Target, a BrnT family toxin from Methanomicrobia: MIQISNKTFRYTKTARDQIALYSIDPYWLKERIKEEEWKRKGKTNEFQVSFIRRGAVYTIRVADYEDYILIISIHKTTSRKRIKEVRRGD

Starting nanobody (VHH): QVQLQESGGGLVQAGGSLRLSCAASGRTSDLAGMGWFRQAPGKEREFVTAITLGGGSTNYADSVKGRFTISRDNAKNTAYLQMNSLKPEDTAVYYCAGASYIRLGGGPRFDYWGQGTQVTVSS

Folding the sequences together gives this model.
Amino acid sequence: MIQISNKTFRYTKTARDQIALYSIDPYWLKERIKEEEWKRKGKTNEFQVSFIRRGAVYTIRVADYEDYILIISIHKTTSRKRIKEVRRGD
Amino acid sequence: QVQLQESGGGLVQAGGSLRLSCAASGRTSDLAGMGWFRQAPGKEREFVTAITLGGGSTNYADSVKGRFTISRDNAKNTAYLQMNSLKPEDTAVYYCAGASYIRLGGGPRFDYWGQGTQVTVSS
């Protein structure tokens, strides 16, 4: 079992702005992304995390460092096409 | 797909050391983690250790903590298992495993498996 829990979370300026833009509770966000599978995307330490909440798809880019997790960006959409993709595991 | 090839198995005396390697080839850009499992005759395959390839976070089964060390060399797409203070109970076929996904709160999903390499520890 790979154990990557117990790291602190940090946010880029972009991610902080997006949290404000979408009125996201950052404590909820942190706990929710811990529950999801992180798909490797980009650099070896970079991942994409996607889930649906209240009719919207959230897509979060994260990076895994030795001592912390960096939330790079957050995108939120109500696109029906995107909702279907996430439900299929795309 | 990702192919995994183990090497470094063999016969060693109790108290000795052995180093296993696992070379990944194919779509290695899909790999987020690598690990080792083992299976002794008549027993279920068990988790030994794993590492995240990016962040280098490790986890070990209690039975091997302090004796075994996992590492990786991302330039070579290779994971290593250094086994020290070997005991006869460590005798098993050791399998390399690869994961495309990781989780913070649970175990990874190991999607790729090597063919295994035999480690035999004599008294």

The site combined the target's N-terminal loop, including Ile2, Ile4 and Lys7, with the highly charged stretch from Lys34 to Arg40 and the strand residues Phe47 and Asp64. Initially, CDR1 hydrogen-bonded to Arg40, CDR2 met the N-terminal loop, and CDR3 lay against Ile4, Trp38 and their neighbours. Numbering is sequential along each chain, with no antibody scheme applied.

All structures and effects here came from computer predictions, and none was measured. Each round's replacements were made in the nanobody and compared with the baseline, the best design up to then.

## Round 1: A32Y, G55N, Y101L

In CDR1, Ala32 rested on target Phe47. Gly55 in CDR2 grazed target Asp64 and Glu66, and Tyr101 in CDR3 lay against target Glu37 and Lys39. Following these replacements, predicted binding was reduced. No reliable pose emerged, so the cause remained unclear.

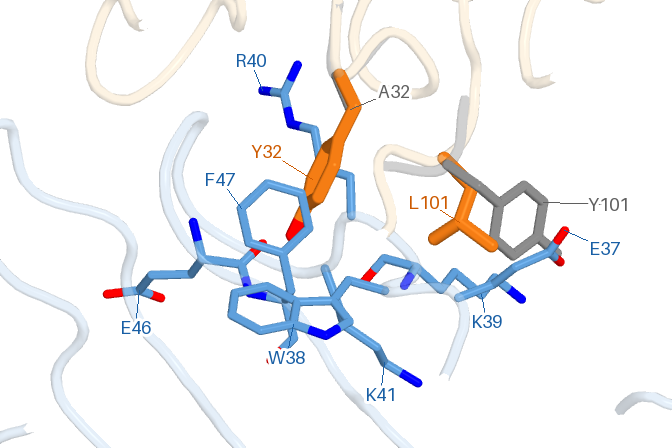
A32Y and Y101L overlaid on the earlier pose near target Glu37, Lys39 and Phe47, with old side chains gray, new ones orange and target residues blue. Dashes in these pictures mark polar contacts in a single prediction; the text follows the consensus of the predictions, so the two can differ.

## Round 2: N59S, Y101R, L104P

Asn59 in CDR2 hydrogen-bonded to the target's Met1 backbone and contacted Met1 and Ile2. Tyr101 lay against target Glu37 and Lys39, and Leu104 in CDR3 against target Ile4, Lys34 and Trp38. The combination was predicted to favor complex formation and became the baseline.

Ser59 kept the hydrogen bond, and Pro104 kept leucine's partners. Arg101 added a salt bridge to Glu37 and a hydrogen bond to the target's Gly89 backbone. These plausibly outweighed repulsion from nearby Lys39, although no replacement was tested alone.

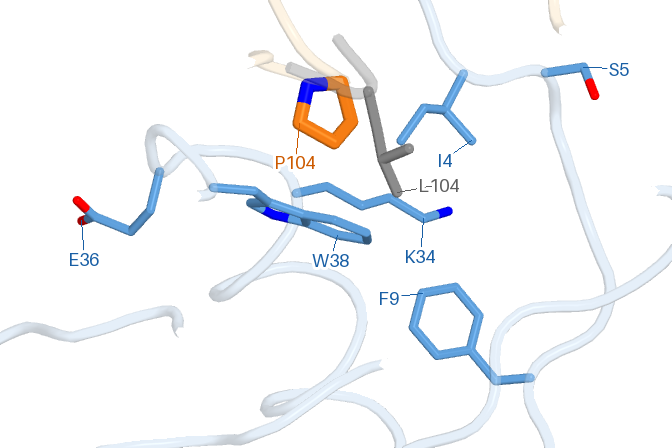
L104P beside target Ile4, Lys34 and Trp38.

## Round 3: L53A

Leu53 in CDR2 only brushed target Thr44. Relative to the baseline, L53A greatly raised predicted affinity and was carried forward.

Ala53 settled against target Arg40. The binder's Gly56 backbone gained a hydrogen bond to target Lys7, and Ser57 gained one to target Asp64, while Ser29 lost its bond to Arg40. Removing bulk probably let CDR2 seat more closely.

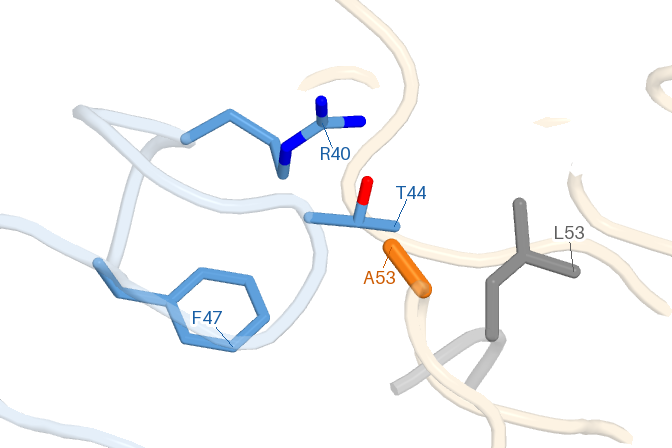
L53A near target Arg40, Thr44 and Phe47.

## Round 4: P104E

Pro104 nestled against target Ile4, Lys34 and Trp38. After P104E, modelled binding was sharply reduced, and no dependable pose was found. A carboxylate is costly to shield from water, so it probably suited this largely nonpolar patch poorly.

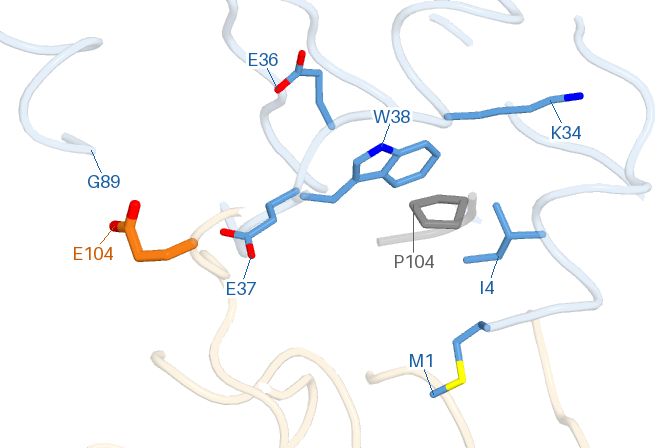
P104E overlaid on the earlier pose near target Ile4, Lys34 and Trp38.

## Round 5: A32L, A50L, G105K

Ala32 touched target Phe47, Ala50 in CDR2 had no consistent partner, and Gly105 in CDR3 shared a backbone hydrogen bond with target Lys34. Together, the replacements were predicted to strongly disfavor complex formation.

The pose shifted, putting Leu32 on target Arg40 and Leu50 on target Met1, with Lys105 only skimming Lys34. Binder Ser29 and Ser100 gained backbone bonds to Arg40, but CDR2 lost hydrogen bonds to target Lys7 and Asp64. Enlarging three small residues may have displaced the loops.

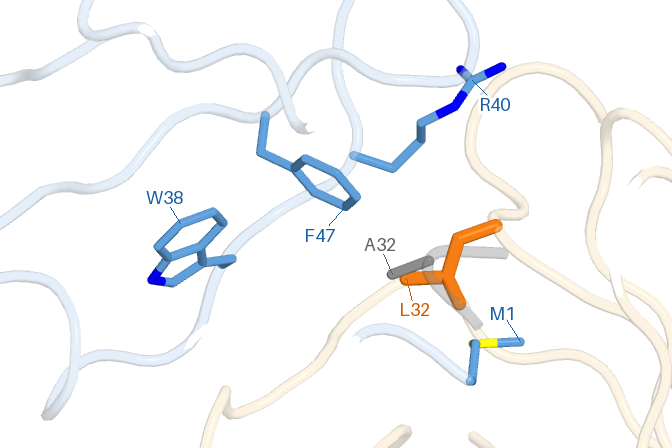
A32L near target Arg40 and Phe47.

## Round 6: A53W, P104L, P108T

Ala53 sat against target Arg40, and Pro104 against target Ile4, Lys34 and Trp38. Pro108 in CDR3 had no stable contact. Against the baseline, this set greatly lowered predicted affinity.

Leu104 gained a backbone hydrogen bond with Ile4, and Thr108 reached target Ile2. However, Trp53 made only glancing contacts, and the CDR2 bonds gained in round 3 disappeared. That suggested renewed crowding at position 53.

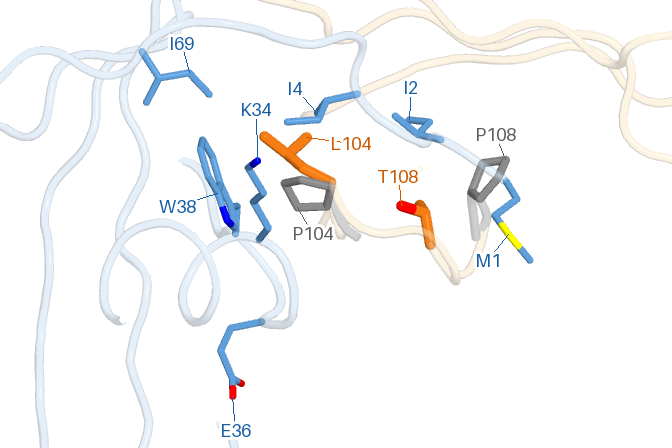
P104L and P108T near target Ile2, Ile4 and Trp38.

## Round 7: A53G, S59G

Ala53 contacted target Arg40, while Ser59 by now only grazed target Ile2. With both replaced by glycine, computed binding was reduced.

Gly53 no longer rested on Arg40, and Gly59 hardly touched the target, although binder Gly54 gained a backbone bond to target Thr44. Losing alanine's methyl group, or making CDR2 more flexible, could have been responsible.

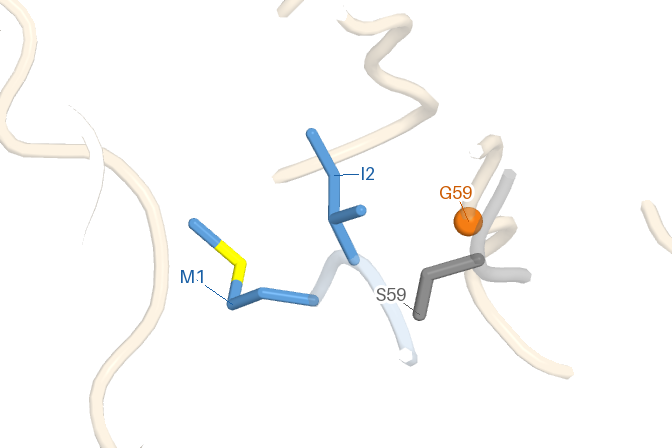
S59G near target Met1 and Ile2.

## Round 8: D30Y, S57R, P104L

Asp30 in CDR1 brushed target Arg40, Ser57 hydrogen-bonded to target Lys7 and Asp64, and Pro104 occupied the target's Ile4–Trp38 patch. The trio was predicted to disfavor complex formation heavily, and gave no trustworthy pose. Putting a long, positive arginine beside Lys7 was one possible cause.

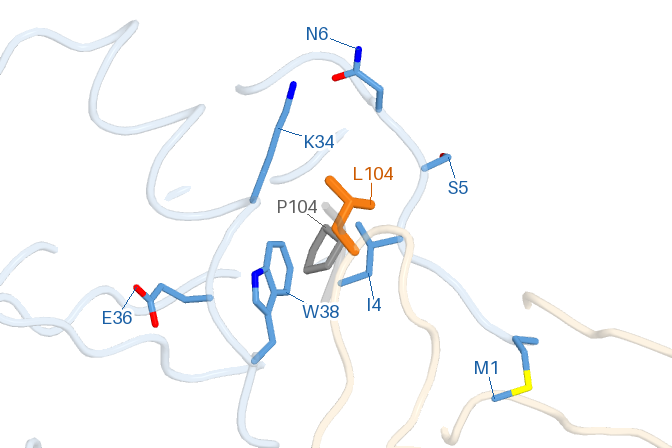
P104L near target Ile4, Lys34 and Trp38.

## Round 9: L31Q, T52V, P104K

Leu31 in CDR1 bonded to target Arg40 through its backbone, Thr52 in CDR2 hydrogen-bonded to target Asp64, and Pro104 lay on the Ile4–Trp38 patch. Compared with the baseline, these replacements lowered expected affinity substantially.

Gln31 kept the backbone bond. Val52, lacking a hydroxyl, traded the Asp64 bond for contact with target Ile2 and Phe47. Lys104 found no steady partner, and neighbouring Gly105 lost its bond to target Lys34. Charge at 104 again looked unsuitable, though T52V may have contributed.

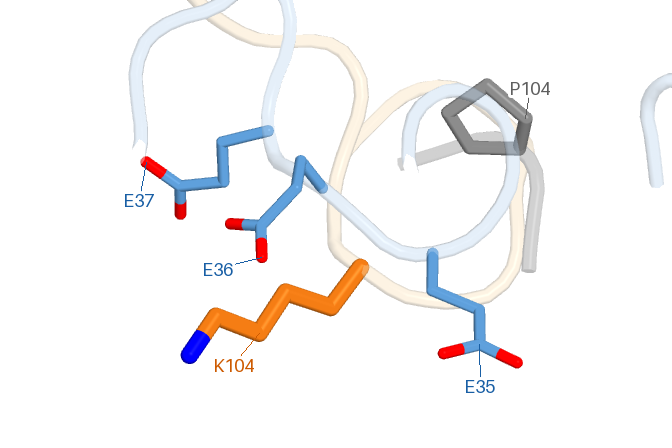
P104K near target Glu35, Glu36 and Glu37, with the old binder overlaid on the new pose.

## Round 10: A50V, P104L

Ala50 lacked a consistent contact, and Pro104 touched target Ile4, Lys34 and Trp38. Following this pair, predicted binding was enhanced, giving a new baseline.

Val50 reached Ile4, while Leu104 contacted target Ile4, Ser5 and Trp38 and formed a backbone hydrogen bond with Ile4. Unlike proline, leucine has a backbone NH to donate. Binder Gly107 and framework Phe47 also engaged target Ile2, and Arg103 formed a salt bridge with target Glu37. A closer fit along the N-terminal loop probably helped, and the setbacks in rounds 6 and 8 now seemed more attributable to the replacements accompanying P104L.

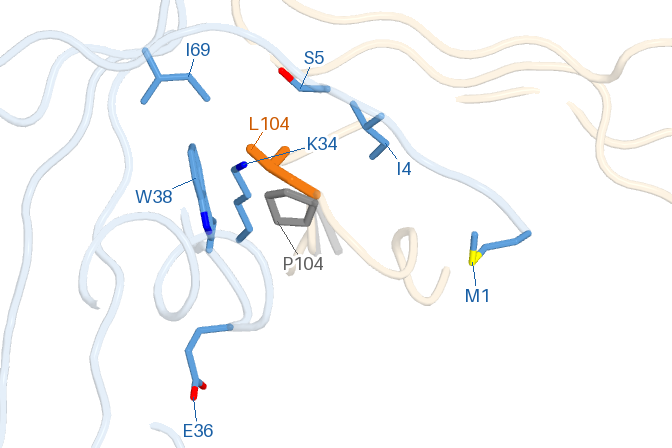
P104L beside target Ile4, Ser5 and Trp38.

## Round 11: A53Y

Ala53 rested against target Arg40 and Thr44. A53Y was computed to strongly disfavor complex formation.

Tyr53 touched the same residues, and binder Gly55 gained bonds to target Asp64. But the Gly56–Lys7, Ser57–Asp64 and Leu104–Ile4 hydrogen bonds were lost. As with leucine and tryptophan, bulk here seemed to unseat CDR2.

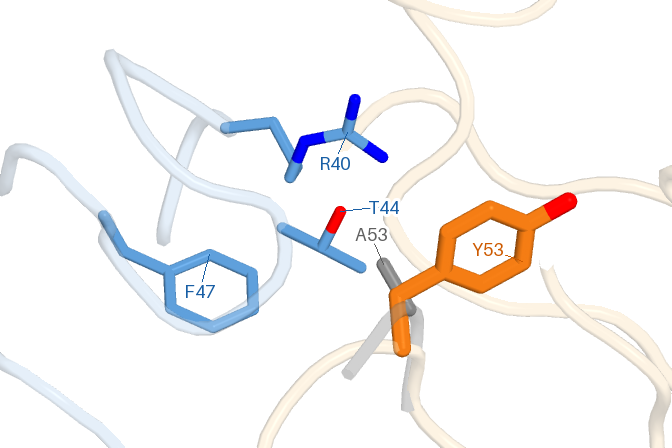
A53Y near target Arg40, Thr44 and Phe47.

## Round 12: S59A, R101N, I102F

Ser59 skimmed target Ile2, Gln3 and Ile4, and Arg101 bonded to target Glu37 and Gly89. Ile102 in CDR3 contacted target Trp38 and Phe47 and paired with the Trp38 backbone. Relative to the baseline, the set lowered predicted affinity.

Ala59 changed little, and Phe102 kept isoleucine's contacts while adding Ile4. Asn101 still touched Glu37 but lost both of arginine's bonds, and binder Ala32 and Val50 lost their contacts. Either the missing charge or the larger ring could have accounted for this.

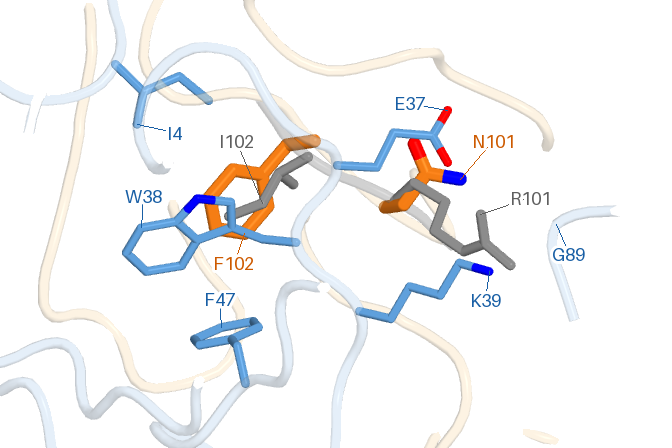
I102F and R101N near target Glu37, Trp38 and Phe47.

## Round 13: S57L, S59M, R101S

Ser57 hydrogen-bonded to target Lys7 and Asp64, Ser59 grazed the N-terminal loop, and Arg101 paired with target Glu37. After these replacements, modelled binding was greatly reduced.

Leu57 lay against target Ile4, Lys7 and Asp64 without serine's hydrogen bonds. Met59 contacted target Ile2, and Ser101 touched Glu37 with no salt bridge. Nonpolar contact apparently could not make up for the polar bonds lost.

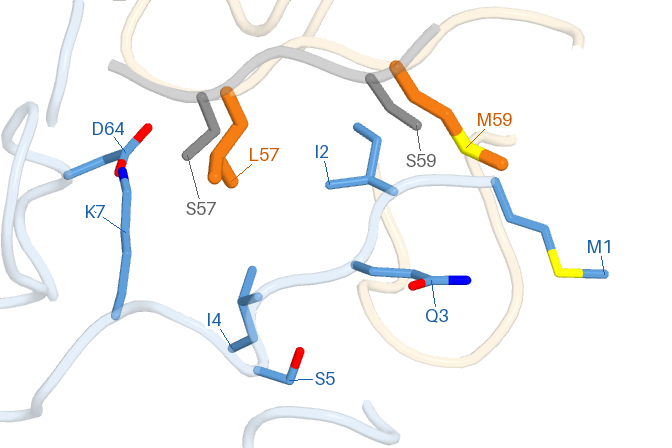
S57L and S59M near target Ile2, Ile4, Lys7 and Asp64.

## Round 14: P108T

Pro108 now rested on target Ile2 and Ile4. P108T was predicted to favor complex formation and joined the baseline. Thr108 only brushed Ile4, so the contacts did not explain the gain.

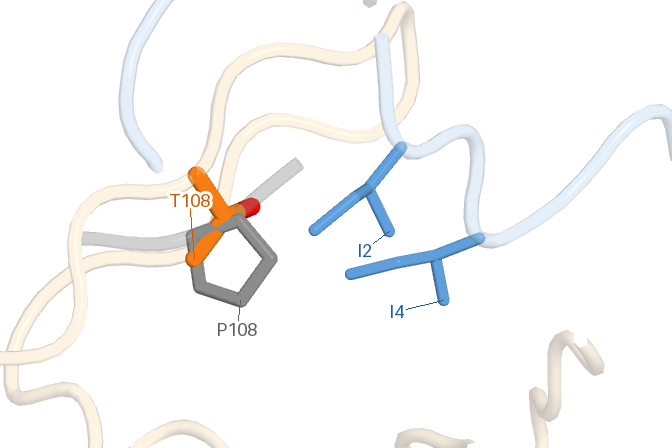
P108T near target Ile2 and Ile4.

## Round 15: D30N, T58Q, L104I

Asp30 grazed target Arg40, and Thr58 in CDR2 grazed target Ile4. Leu104 contacted target Ile4, Ser5 and Trp38, with a backbone bond to Ile4. Against the baseline, these replacements raised predicted affinity, and all were kept.

Asn30 and Gln58 remained peripheral. Ile104 lay against target Lys34 and Trp38 and formed backbone bonds with both Ile4 and Ser5. Its β-branched side chain may have encouraged an extended backbone suited to that pairing, but its contribution was not isolated.

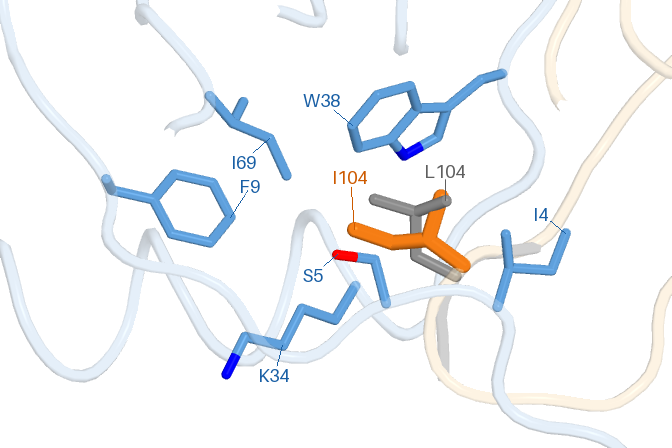
L104I near target Ile4, Ser5, Lys34 and Trp38.

## Round 16: I102Q

Ile102 sat among target Ile4, Trp38 and Phe47 and bonded to the Trp38 backbone. Following I102Q, predicted binding fell steeply, with no credible pose. A polar amide was probably a poor match for this hydrophobic cluster.

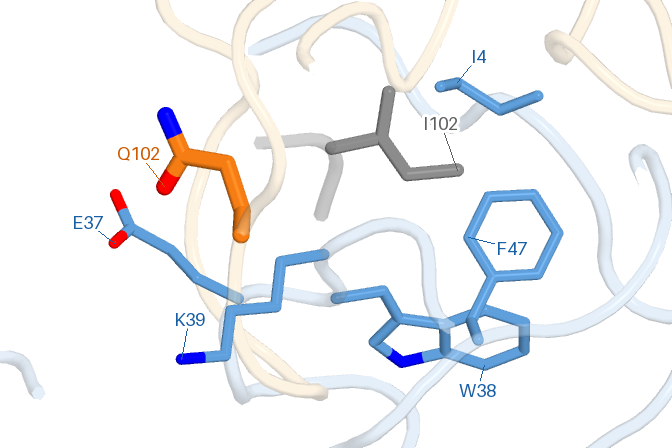
I102Q overlaid on the earlier pose near target Ile4, Trp38 and Phe47.

## Round 17: S29D

Ser29 in CDR1 made only slight contact with target Arg40. S29D was predicted to leave complex formation essentially unaffected and was not kept. Asp29 remained just as marginal, forming no salt bridge despite its complementary charge.

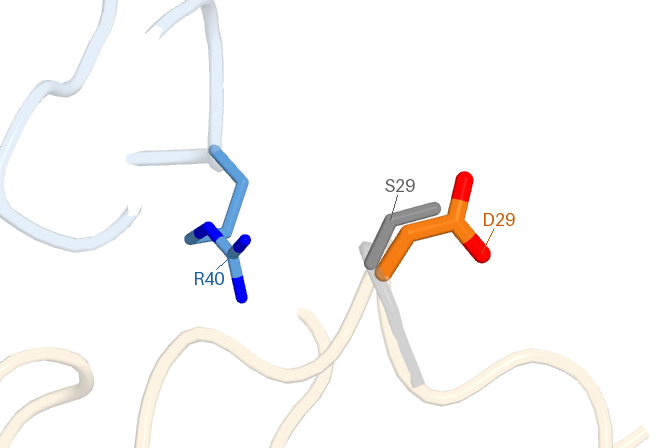
S29D near target Arg40.

## The resulting design

The best design came from round 15 and carried D30N, A50V, L53A, T58Q, N59S, Y101R, L104I and P108T. Its interface was modelled with confidence, and its predicted binding was far better than at the start.

Final sequence: QVQLQESGGGLVQAGGSLRLSCAASGRTSNLAGMGWFRQAPGKEREFVTVITAGGGSQSYADSVKGRFTISRDNAKNTAYLQMNSLKPEDTAVYYCAGASRIRIGGGTRFDYWGQGTQVTVSS

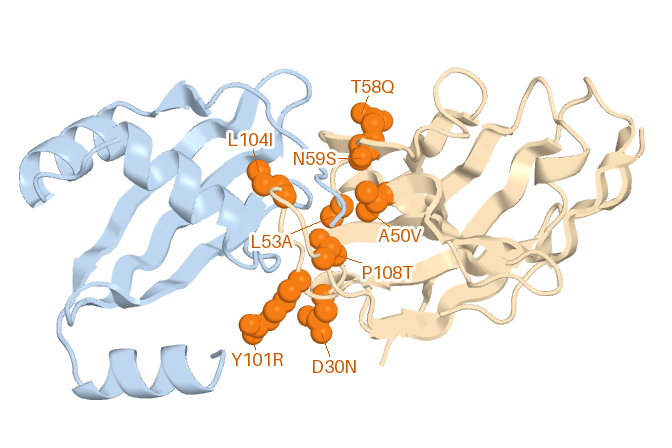
The final complex, with the target pale blue, the binder pale orange and side chains that differ from the start as orange spheres.

The predictions favored nonpolar side chains against the target's Ile4, Trp38 and Phe47, supplied by binder Ile102, Ile104 and Val50. Backbone hydrogen bonds from CDR3 to target Ile4, Ser5, Lys34 and Trp38 surrounded that core. Target Glu37 was met by positive charge from binder Arg101, Arg103 and Arg109.

In CDR2, the favored pattern was alanine at 53 against target Arg40, with small hydroxyl side chains at 52 and 57 for target Asp64 and Lys7. In CDR1, the Leu31 backbone held Arg40 and Ala32 rested on target Phe47.

The clearest things to avoid, according to the predictions, were bulk at 53, glutamine at 102 and charge at 104. Enlarging residues 32 or 57 and removing Arg101 also looked unfavorable, though these were tested only alongside other replacements.